Our target is a lipid A biosynthesis acyltransferase from the Flavobacteriaceae. Enzymes of this kind attach fatty acyl chains during the assembly of lipid A, the membrane anchor of lipopolysaccharide.

Here is the target's sequence: MVKSISITEKELLARYKFTNMEVAGHYLNNNKDMILCFGHYASYEWAISMHIYYHNKGYAVYKRIKNKYFDKMIRDVREKWKTELVVNKEARAKVAEVMSVKHEDAVMFAFIMDQSPSNNRNKHYAPFCNVKTPFFTGVEDIAKEYDLPLLFLGTKKIKRGYYEATYKVLAENPRDFKDYEITDMFAKALEEQIDIAPEYYFWTHKRFKFVKPLEA

And here is our starting design, a 65-residue minibinder with three helices: MNKRGYRVGRESAEKLDKEAREVLAEKARKIAKKYEDKGDKKMAEYFKSLAEAVEEYGKEKAAQQ

Predicted structure:
């Protein structure tokens, strides 16, 4: 039974500091839709607090959580702050729907990009943590199809219960990048976080189920 | 004054309890100062207007007590 997601807005604001809000503001306050991507690292769920500072509509892509109580709790918190939850298999259709109409304010599509792809769908093997690791490529494909800038959100622990989040632009113009360069950049950015403090990464057998050894 | 920042400040204040509003206003003013010192007037105005809206909301709620 997990209670860590019951953190209050006071605590989120006090404990999760964004170091460079202007990077997100460049898009969100100038009617530029964007993709935000991150991995299962540290307090990544606390990034929802960005919506207290920017009221742009968010679409957070997730894989459904088995615990119905926990799943409902996450949905309720995100809906309060203008975030719609989208199941992973429906993500491409949702992006197409949103991008098919003009909207007044910029929107944000949030993806956790380090989830291991099932089977062979839309994947690319990249060096990651000293093995060839499969990454889901659908987010890069979406970015290129709709010409959406792609940002990485990195979280750093400052002290117990206190974190800093920093935006990094991975691809301002995603169509300028060769196939899977953006996915490789994500893998590298996430690995750099892990190298700083590997204990905060969510290590699972499912993450590395389909990895391959690096070639000599 | 930044109209979007002010609107966001009002809307966020309406969703937050008193303690969270106070933290938000404090954080927003620190962020505004950071950008003022960097010469980023647009970001500074956004966060300053956001903070002002939160503080005004708090004063209105206090006057209702």

The site spans helices, a short piece of strand and neighbouring loops. It takes in target residues between Glu9 and Asn29, the stretch from Ile52 to Asn56, and Lys80, Trp81 and Asp105. Everything I tell you about structures and binding comes from computational prediction, with nothing measured. Each round mutates the running best, which at first is the starting design, and compares the variant with it.

## Round 1: Ile31Thr

We begin with Ile31Thr, in the binder's second helix. The variant's predicted affinity, compared with that of the running best, is far lower. Isoleucine rests against the target's Tyr53, and with threonine the binder has no reliable placement. Threonine keeps the branch beside the backbone but is shorter and more polar, so it may give up that packing without supplying anything useful in this setting. We keep isoleucine.

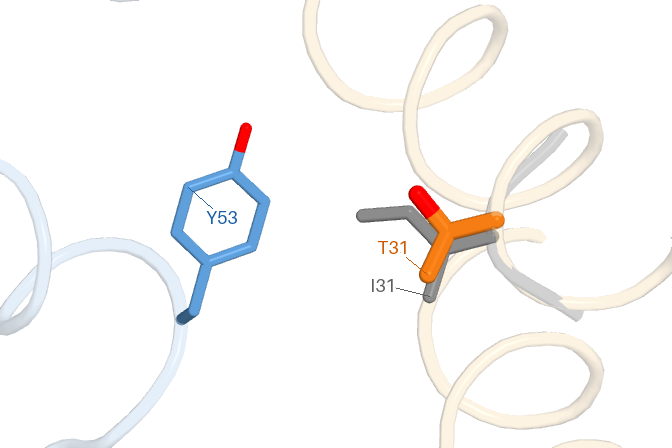
Ile31Thr beside the target's Tyr53, with the old side chain in gray, the new one in orange and the target in blue. Throughout, dashed lines are the polar contacts of just the one model drawn; the text follows the consensus of the predictions, so the two can differ.

## Round 2: Leu24Ile

After Leu24Ile, also in the second helix, the binder is expected to hold the target far more loosely than the running best does. Leucine nestles among the target's Leu13, Ile52 and Tyr53, while the variant yields no trustworthy complex. These side chains have the same atoms and branch at different points, so I infer that this hydrophobic patch is particular about shape. Leucine stays.

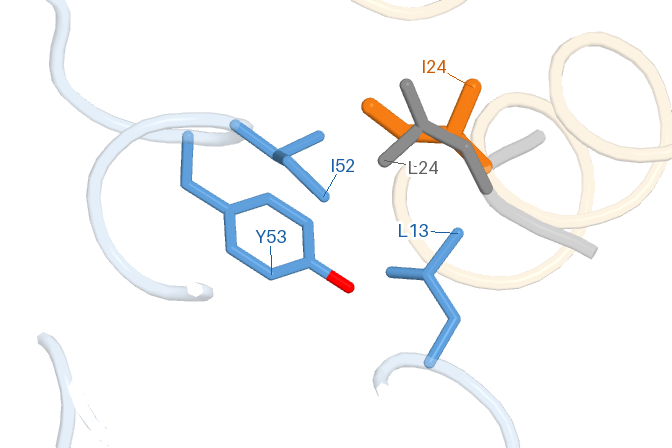
Leu24Ile among the target's Leu13, Ile52 and Tyr53.

## Round 3: Tyr46Arg

Tyr46Arg, in the third helix, leaves us a much weaker binder in the prediction. Tyrosine lies against the target's Asn29 and Tyr54 and hydrogen-bonds to the backbone of its Tyr53. With arginine, the docking becomes uncertain. A flexible, charged chain is probably a poor substitute for a rigid ring holding a hydroxyl in place, and we set it aside.

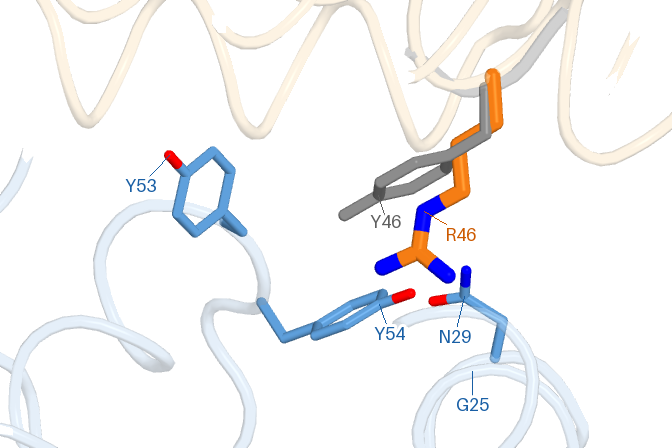
Tyr46Arg, overlaid on the earlier design's pose, with the target's Gly25, Asn29, Tyr53 and Tyr54.

## Round 4: Lys27Asn

Next comes Lys27Asn, in the second helix; relative to the running best, modelled binding improves greatly. Lysine only grazes the target's Leu13, Ala14 and Tyr53. Asparagine hydrogen-bonds to the backbone of Leu13 and to Tyr53, so its short amide seems well sized to link these parts of the site. A turn away, the binder's Lys30 now sits near a like charge, the target's Lys17. This variant becomes the running best.

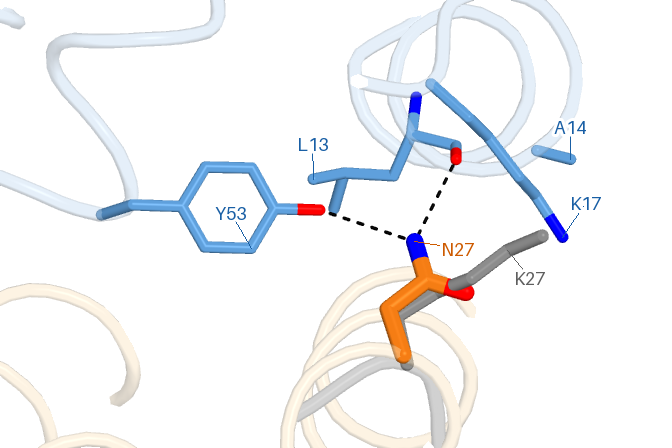
Lys27Asn with the target's Leu13, Ala14, Lys17 and Tyr53.

## Round 5: Ala20Gln and Leu50Lys

Computed affinity after Ala20Gln and Leu50Lys stands far below that of the running best. The binder's Ala20, in the second helix, fits against the target's Glu9 and Lys10, and its Leu50, in the third, meets the target's Tyr53. The variant cannot be placed with confidence. Glutamine may crowd a tight spot, or lysine may bring charge into hydrophobic packing. We cannot separate the effects, and we keep neither mutation.

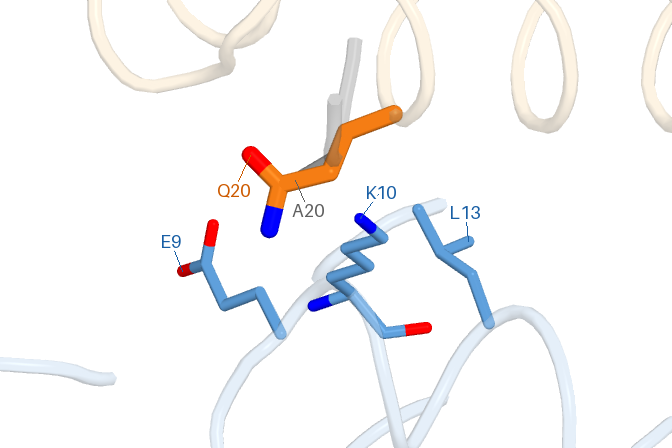
Ala20Gln with the target's Glu9, Lys10 and Leu13.

## Round 6: Val8Ile and Leu16Met

If Val8Ile and Leu16Met are introduced, the predicted verdict for binding is impairment. In the first helix, valine touches the target's Tyr53 and His55, whereas isoleucine retains only His55. In the following loop, methionine preserves leucine's contacts with the target's Glu9 and Trp81 and adds Ile52. The binder's Arg4 also gains hydrogen bonds to the target's Asn29 and Asn56. Added contacts, then, need not mean a better design. This round alone cannot assign the blame, and both mutations are dropped.

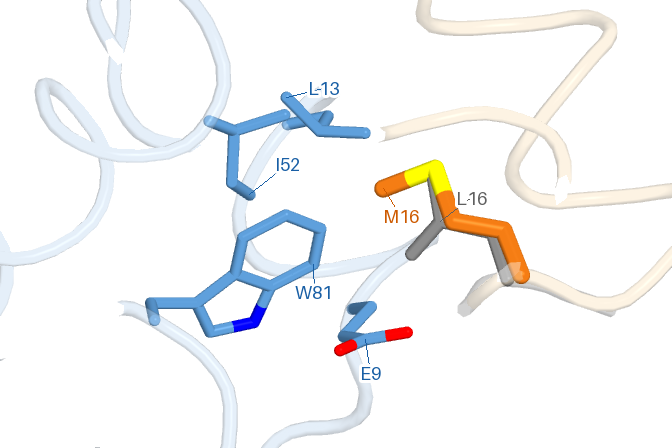
Leu16Met with the target's Glu9, Leu13, Ile52 and Trp81.

## Round 7: Lys30Glu

With Lys30Glu, in the second helix, predicted affinity is higher than that of the running best. The old lysine puts a positive charge close to the target's Lys17, and glutamate forms a salt bridge with that same residue. Turning a repulsion into an attraction is the likely source of the gain. We carry Glu30 forward alongside Asn27.

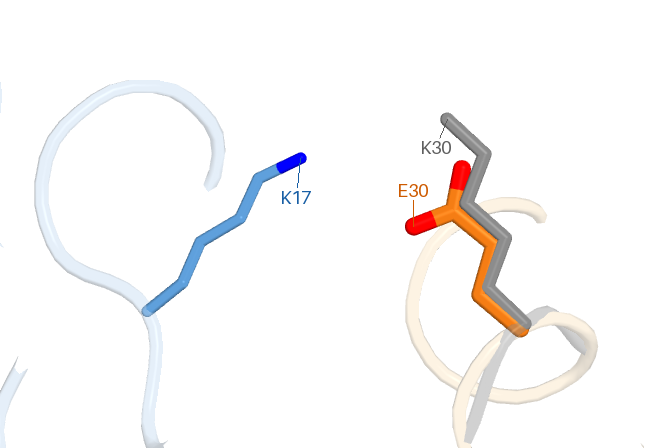
Lys30Glu beside the target's Lys17.

## Round 8: Val8Ile

After Val8Ile alone, the modelled binder grips the target more loosely than the running best does. Again isoleucine keeps the target's His55 and loses its Tyr53, and new hydrogen bonds from the binder's Arg4 do not compensate. Perhaps the extra carbon changes how the first helix seats. Valine stays, and since this mutation could account for round 6, methionine's own effect there remains unknown.

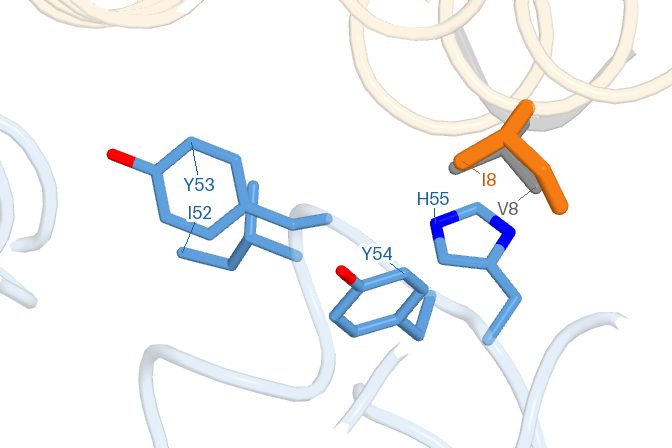
Val8Ile with the target's Ile52, Tyr53, Tyr54 and His55.

## Round 9: Ser12Ile

Ser12Ile, in the first helix, is predicted to make a weaker binder. Serine hydrogen-bonds to the target's His55 and Ile52 backbone while touching Trp81. Isoleucine touches the same residues but has no hydroxyl for those bonds, which plausibly explains the loss. The binder's Glu11 also loses its hydrogen bond to His55, and its Glu30 loses the salt bridge. We retain serine.

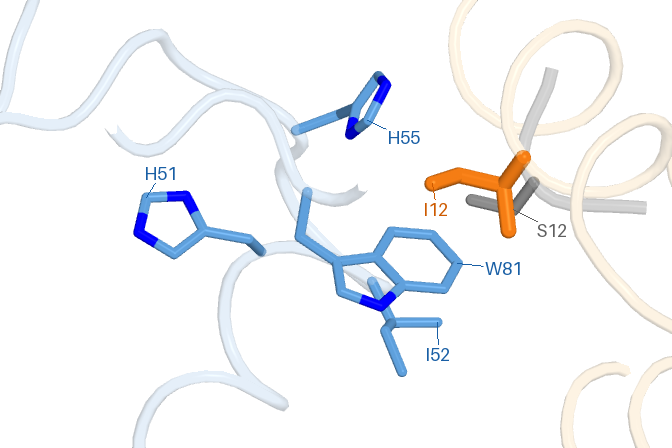
Ser12Ile with the target's His51, Ile52, His55 and Trp81.

## Round 10: Tyr46Phe

Now we have Tyr46Phe; against the running best, computed binding deteriorates sharply. Phenylalanine still lies against the target's Asn29 and Tyr54, but the hydrogen bond to the backbone of its Tyr53 is gone. Because only the hydroxyl is removed, this is a clean comparison, and it suggests that the bond matters a great deal. Neither arginine nor a bare ring stands in for tyrosine, so we keep it.

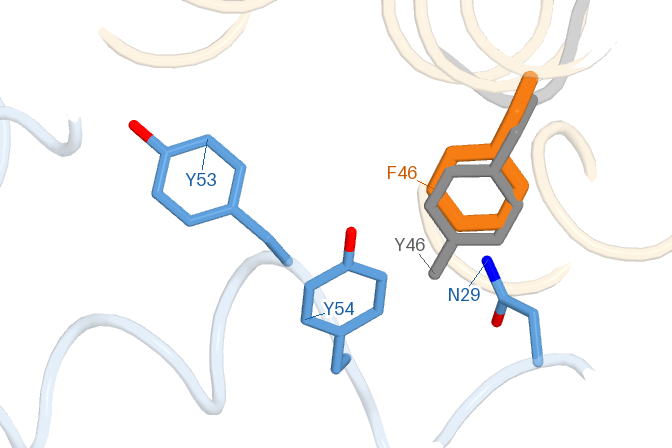
Tyr46Phe with the target's Asn29, Tyr53 and Tyr54.

## Round 11: Glu30Pro

Expected affinity after Glu30Pro falls far below that of the running best. Glutamate pairs with the target's Lys17, while proline makes no lasting contact. Proline also lacks the backbone amide hydrogen that a helix relies on, so it may distort the second helix as well as remove the salt bridge. Glutamate remains.

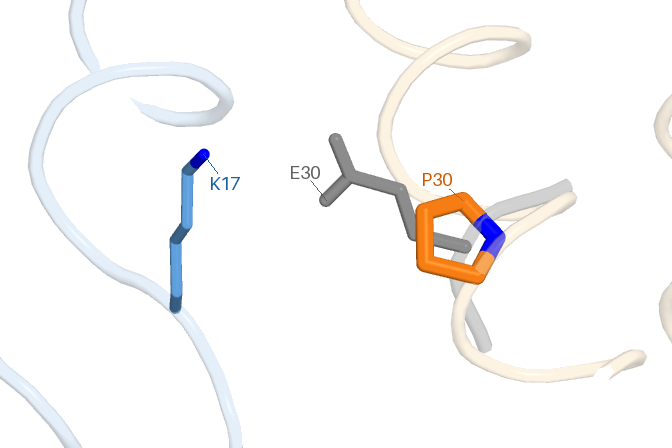
Glu30Pro beside the target's Lys17.

## Round 12: Leu16Lys

If Leu16Lys goes into the loop after the first helix, the forecast for binding is severe impairment. Leucine leans on the target's Glu9 and Trp81, and with lysine no convincing bound arrangement emerges. You might expect lysine to pair with Glu9, but the result suggests that hydrophobic cover for Trp81 counts for more. We stay with leucine.

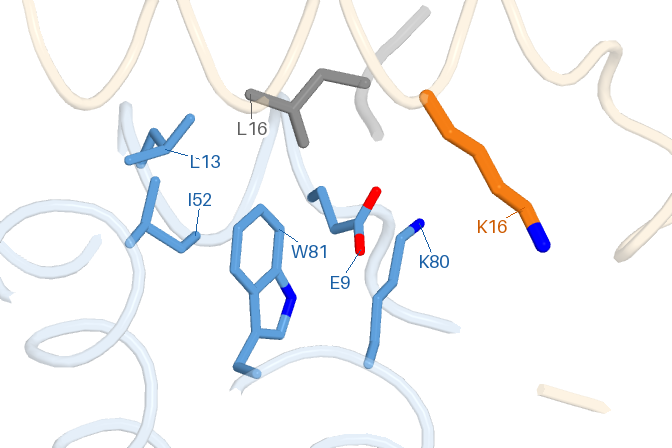
Leu16Lys, overlaid on the earlier design's pose, with the target's Glu9, Leu13, Ile52, Lys80 and Trp81.

## Round 13: Ile31Asn and Tyr35Ala

With Ile31Asn and Tyr35Ala, both in the second helix, computed affinity is higher than that of the running best. By now isoleucine only brushes the target's Met21 and Tyr53, and asparagine does much the same, also skimming Phe18. Alanine keeps tyrosine's packing against the target's Glu22 but gives up its hydrogen bonds to Met21 and Glu22.

Those local changes don't explain the gain. Elsewhere, though, the binder's Asp40 gains a hydrogen bond to the target's His26, while its Met43 and Phe47 reach the target's Tyr54 and Glu22, respectively. This end of the binder may be settling differently. Notice that threonine at position 31 was tried with different neighbours, so it establishes no general ban on polarity. Both mutations go forward, with neither credited alone.

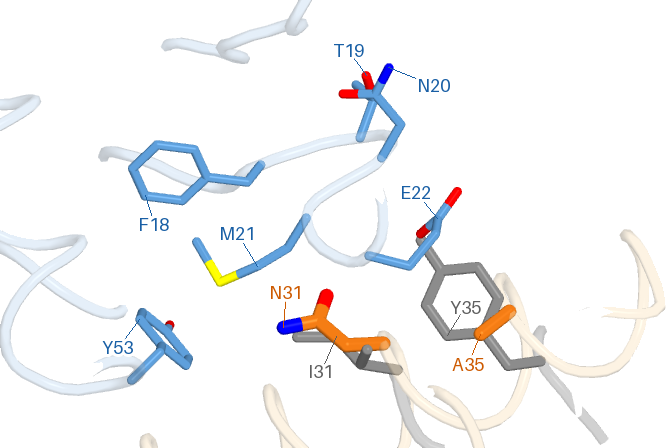
Ile31Asn and Tyr35Ala with the target's Phe18, Thr19, Asn20, Met21, Glu22 and Tyr53.

## Round 14: Glu19Lys

After Glu19Lys, early in the second helix, the binder is predicted to hold on about as tightly as the running best does. Either side chain rests against the target's Lys10. Glutamate makes no salt bridge there in the running best, which may be why reversing the charge matters so little. The running best is unchanged.

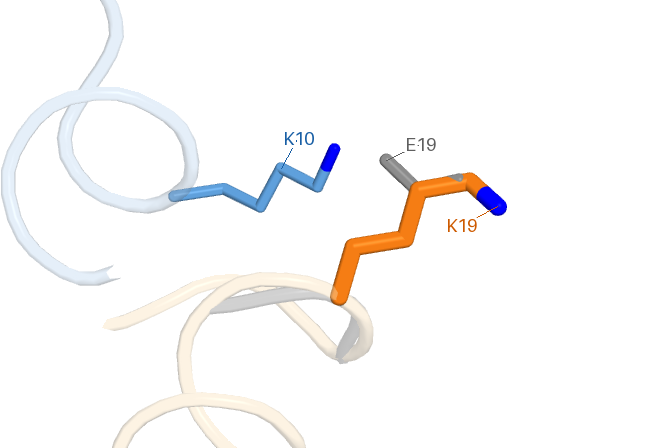
Glu19Lys beside the target's Lys10.

## Round 15: Asp40Leu

Asp40Leu, in the loop before the third helix, leaves a binder computed to be about equally good. Aspartate's hydrogen bond to the target's His26 gives way to leucine packing against the target's Glu22, while the binder's Ala35 and Phe47 lose touch with that glutamate. The gains and losses may simply cancel, and we keep aspartate.

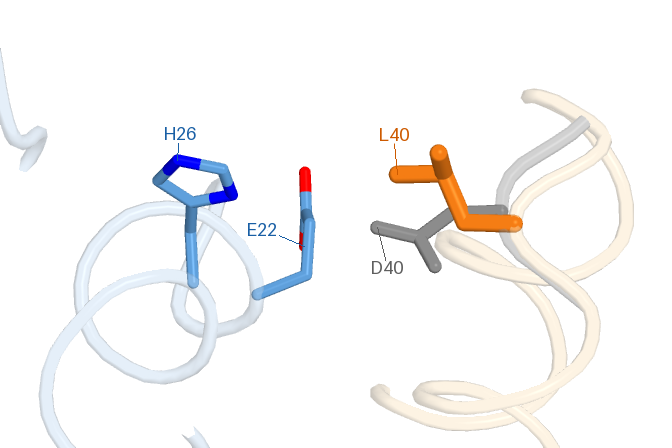
Asp40Leu with the target's Glu22 and His26.

## Round 16: Ala35Lys and Phe47Val

Here we have Ala35Lys with Phe47Val; relative to the running best, predicted binding worsens greatly. Lysine keeps alanine's packing against the target's Glu22 and adds a salt bridge to it, plus a hydrogen bond to the target's Thr19 backbone. In the third helix, however, phenylalanine covers the target's Met21 and Glu22, whereas valine scarcely reaches Met21. The binder's Asp40 also loses its bond to His26. Losing the ring is a plausible cause, though the mutations are not tested apart. Neither is kept.

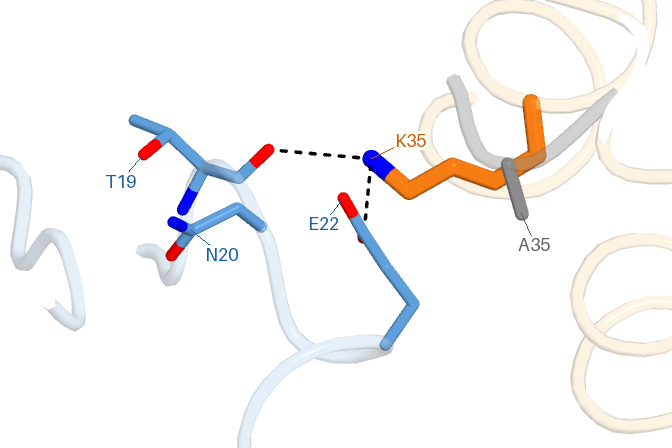
Ala35Lys with the target's Thr19, Asn20 and Glu22.

## Round 17: Glu22Lys

Modelled affinity after Glu22Lys stands about level with that of the running best. This is the binder's own Glu22, in its second helix. Neither glutamate nor lysine keeps up any contact with the target, which fits the lack of effect. We leave glutamate in place.

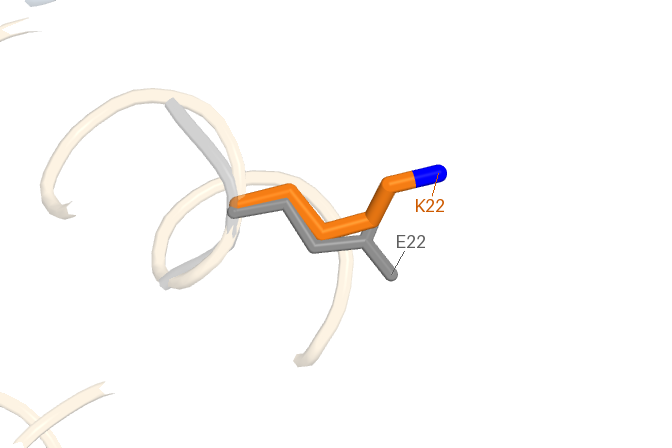
Glu22Lys on the binder, with no target residue close enough to draw.

## What this target wants

The best design overall is the one from round 13, carrying Lys27Asn, Lys30Glu, Ile31Asn and Tyr35Ala. It is predicted to bind far better than the start, and its interface is modelled with confidence.

Here is its sequence: MNKRGYRVGRESAEKLDKEAREVLAENARENAKKAEDKGDKKMAEYFKSLAEAVEEYGKEKAAQQ

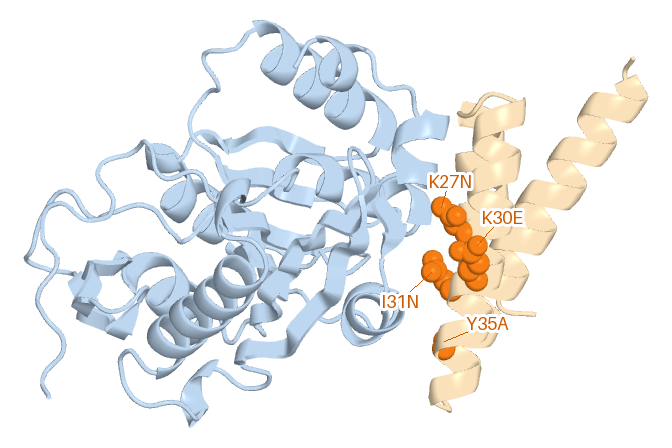
The whole final complex, with the target in pale blue, the binder in pale orange and side chains that differ from the start as orange spheres.

The predictions favor a binder that surrounds the target's Ile52 to His55 stretch with closely fitted packing and well-placed hydrogen bonds. On the binder, that means leucine at 24 and valine at 8 for shape, with serine at 12, asparagine at 27 and tyrosine at 46 to reach the target's backbone. Toward the edges, they favor leucine at 16 against the target's Trp81 and glutamate at 30 opposite its Lys17.

The case for the binder's small Ala20, hydrophobic Leu50 and aromatic Phe47 is less direct, because it comes from paired mutations, as does the case for Asn31 with Ala35. Binder positions 19, 22 and 40 tolerate the substitutions tried.

Finally, the predictions argue against stripping the hydroxyl from binder positions 12 or 46, putting positive charge at 16, 30 or 46, and placing proline at 30 within the helix. They also warn against assuming that a similar side chain is a safe one, since even isoleucine in place of Val8 or Leu24 lowers the expected affinity.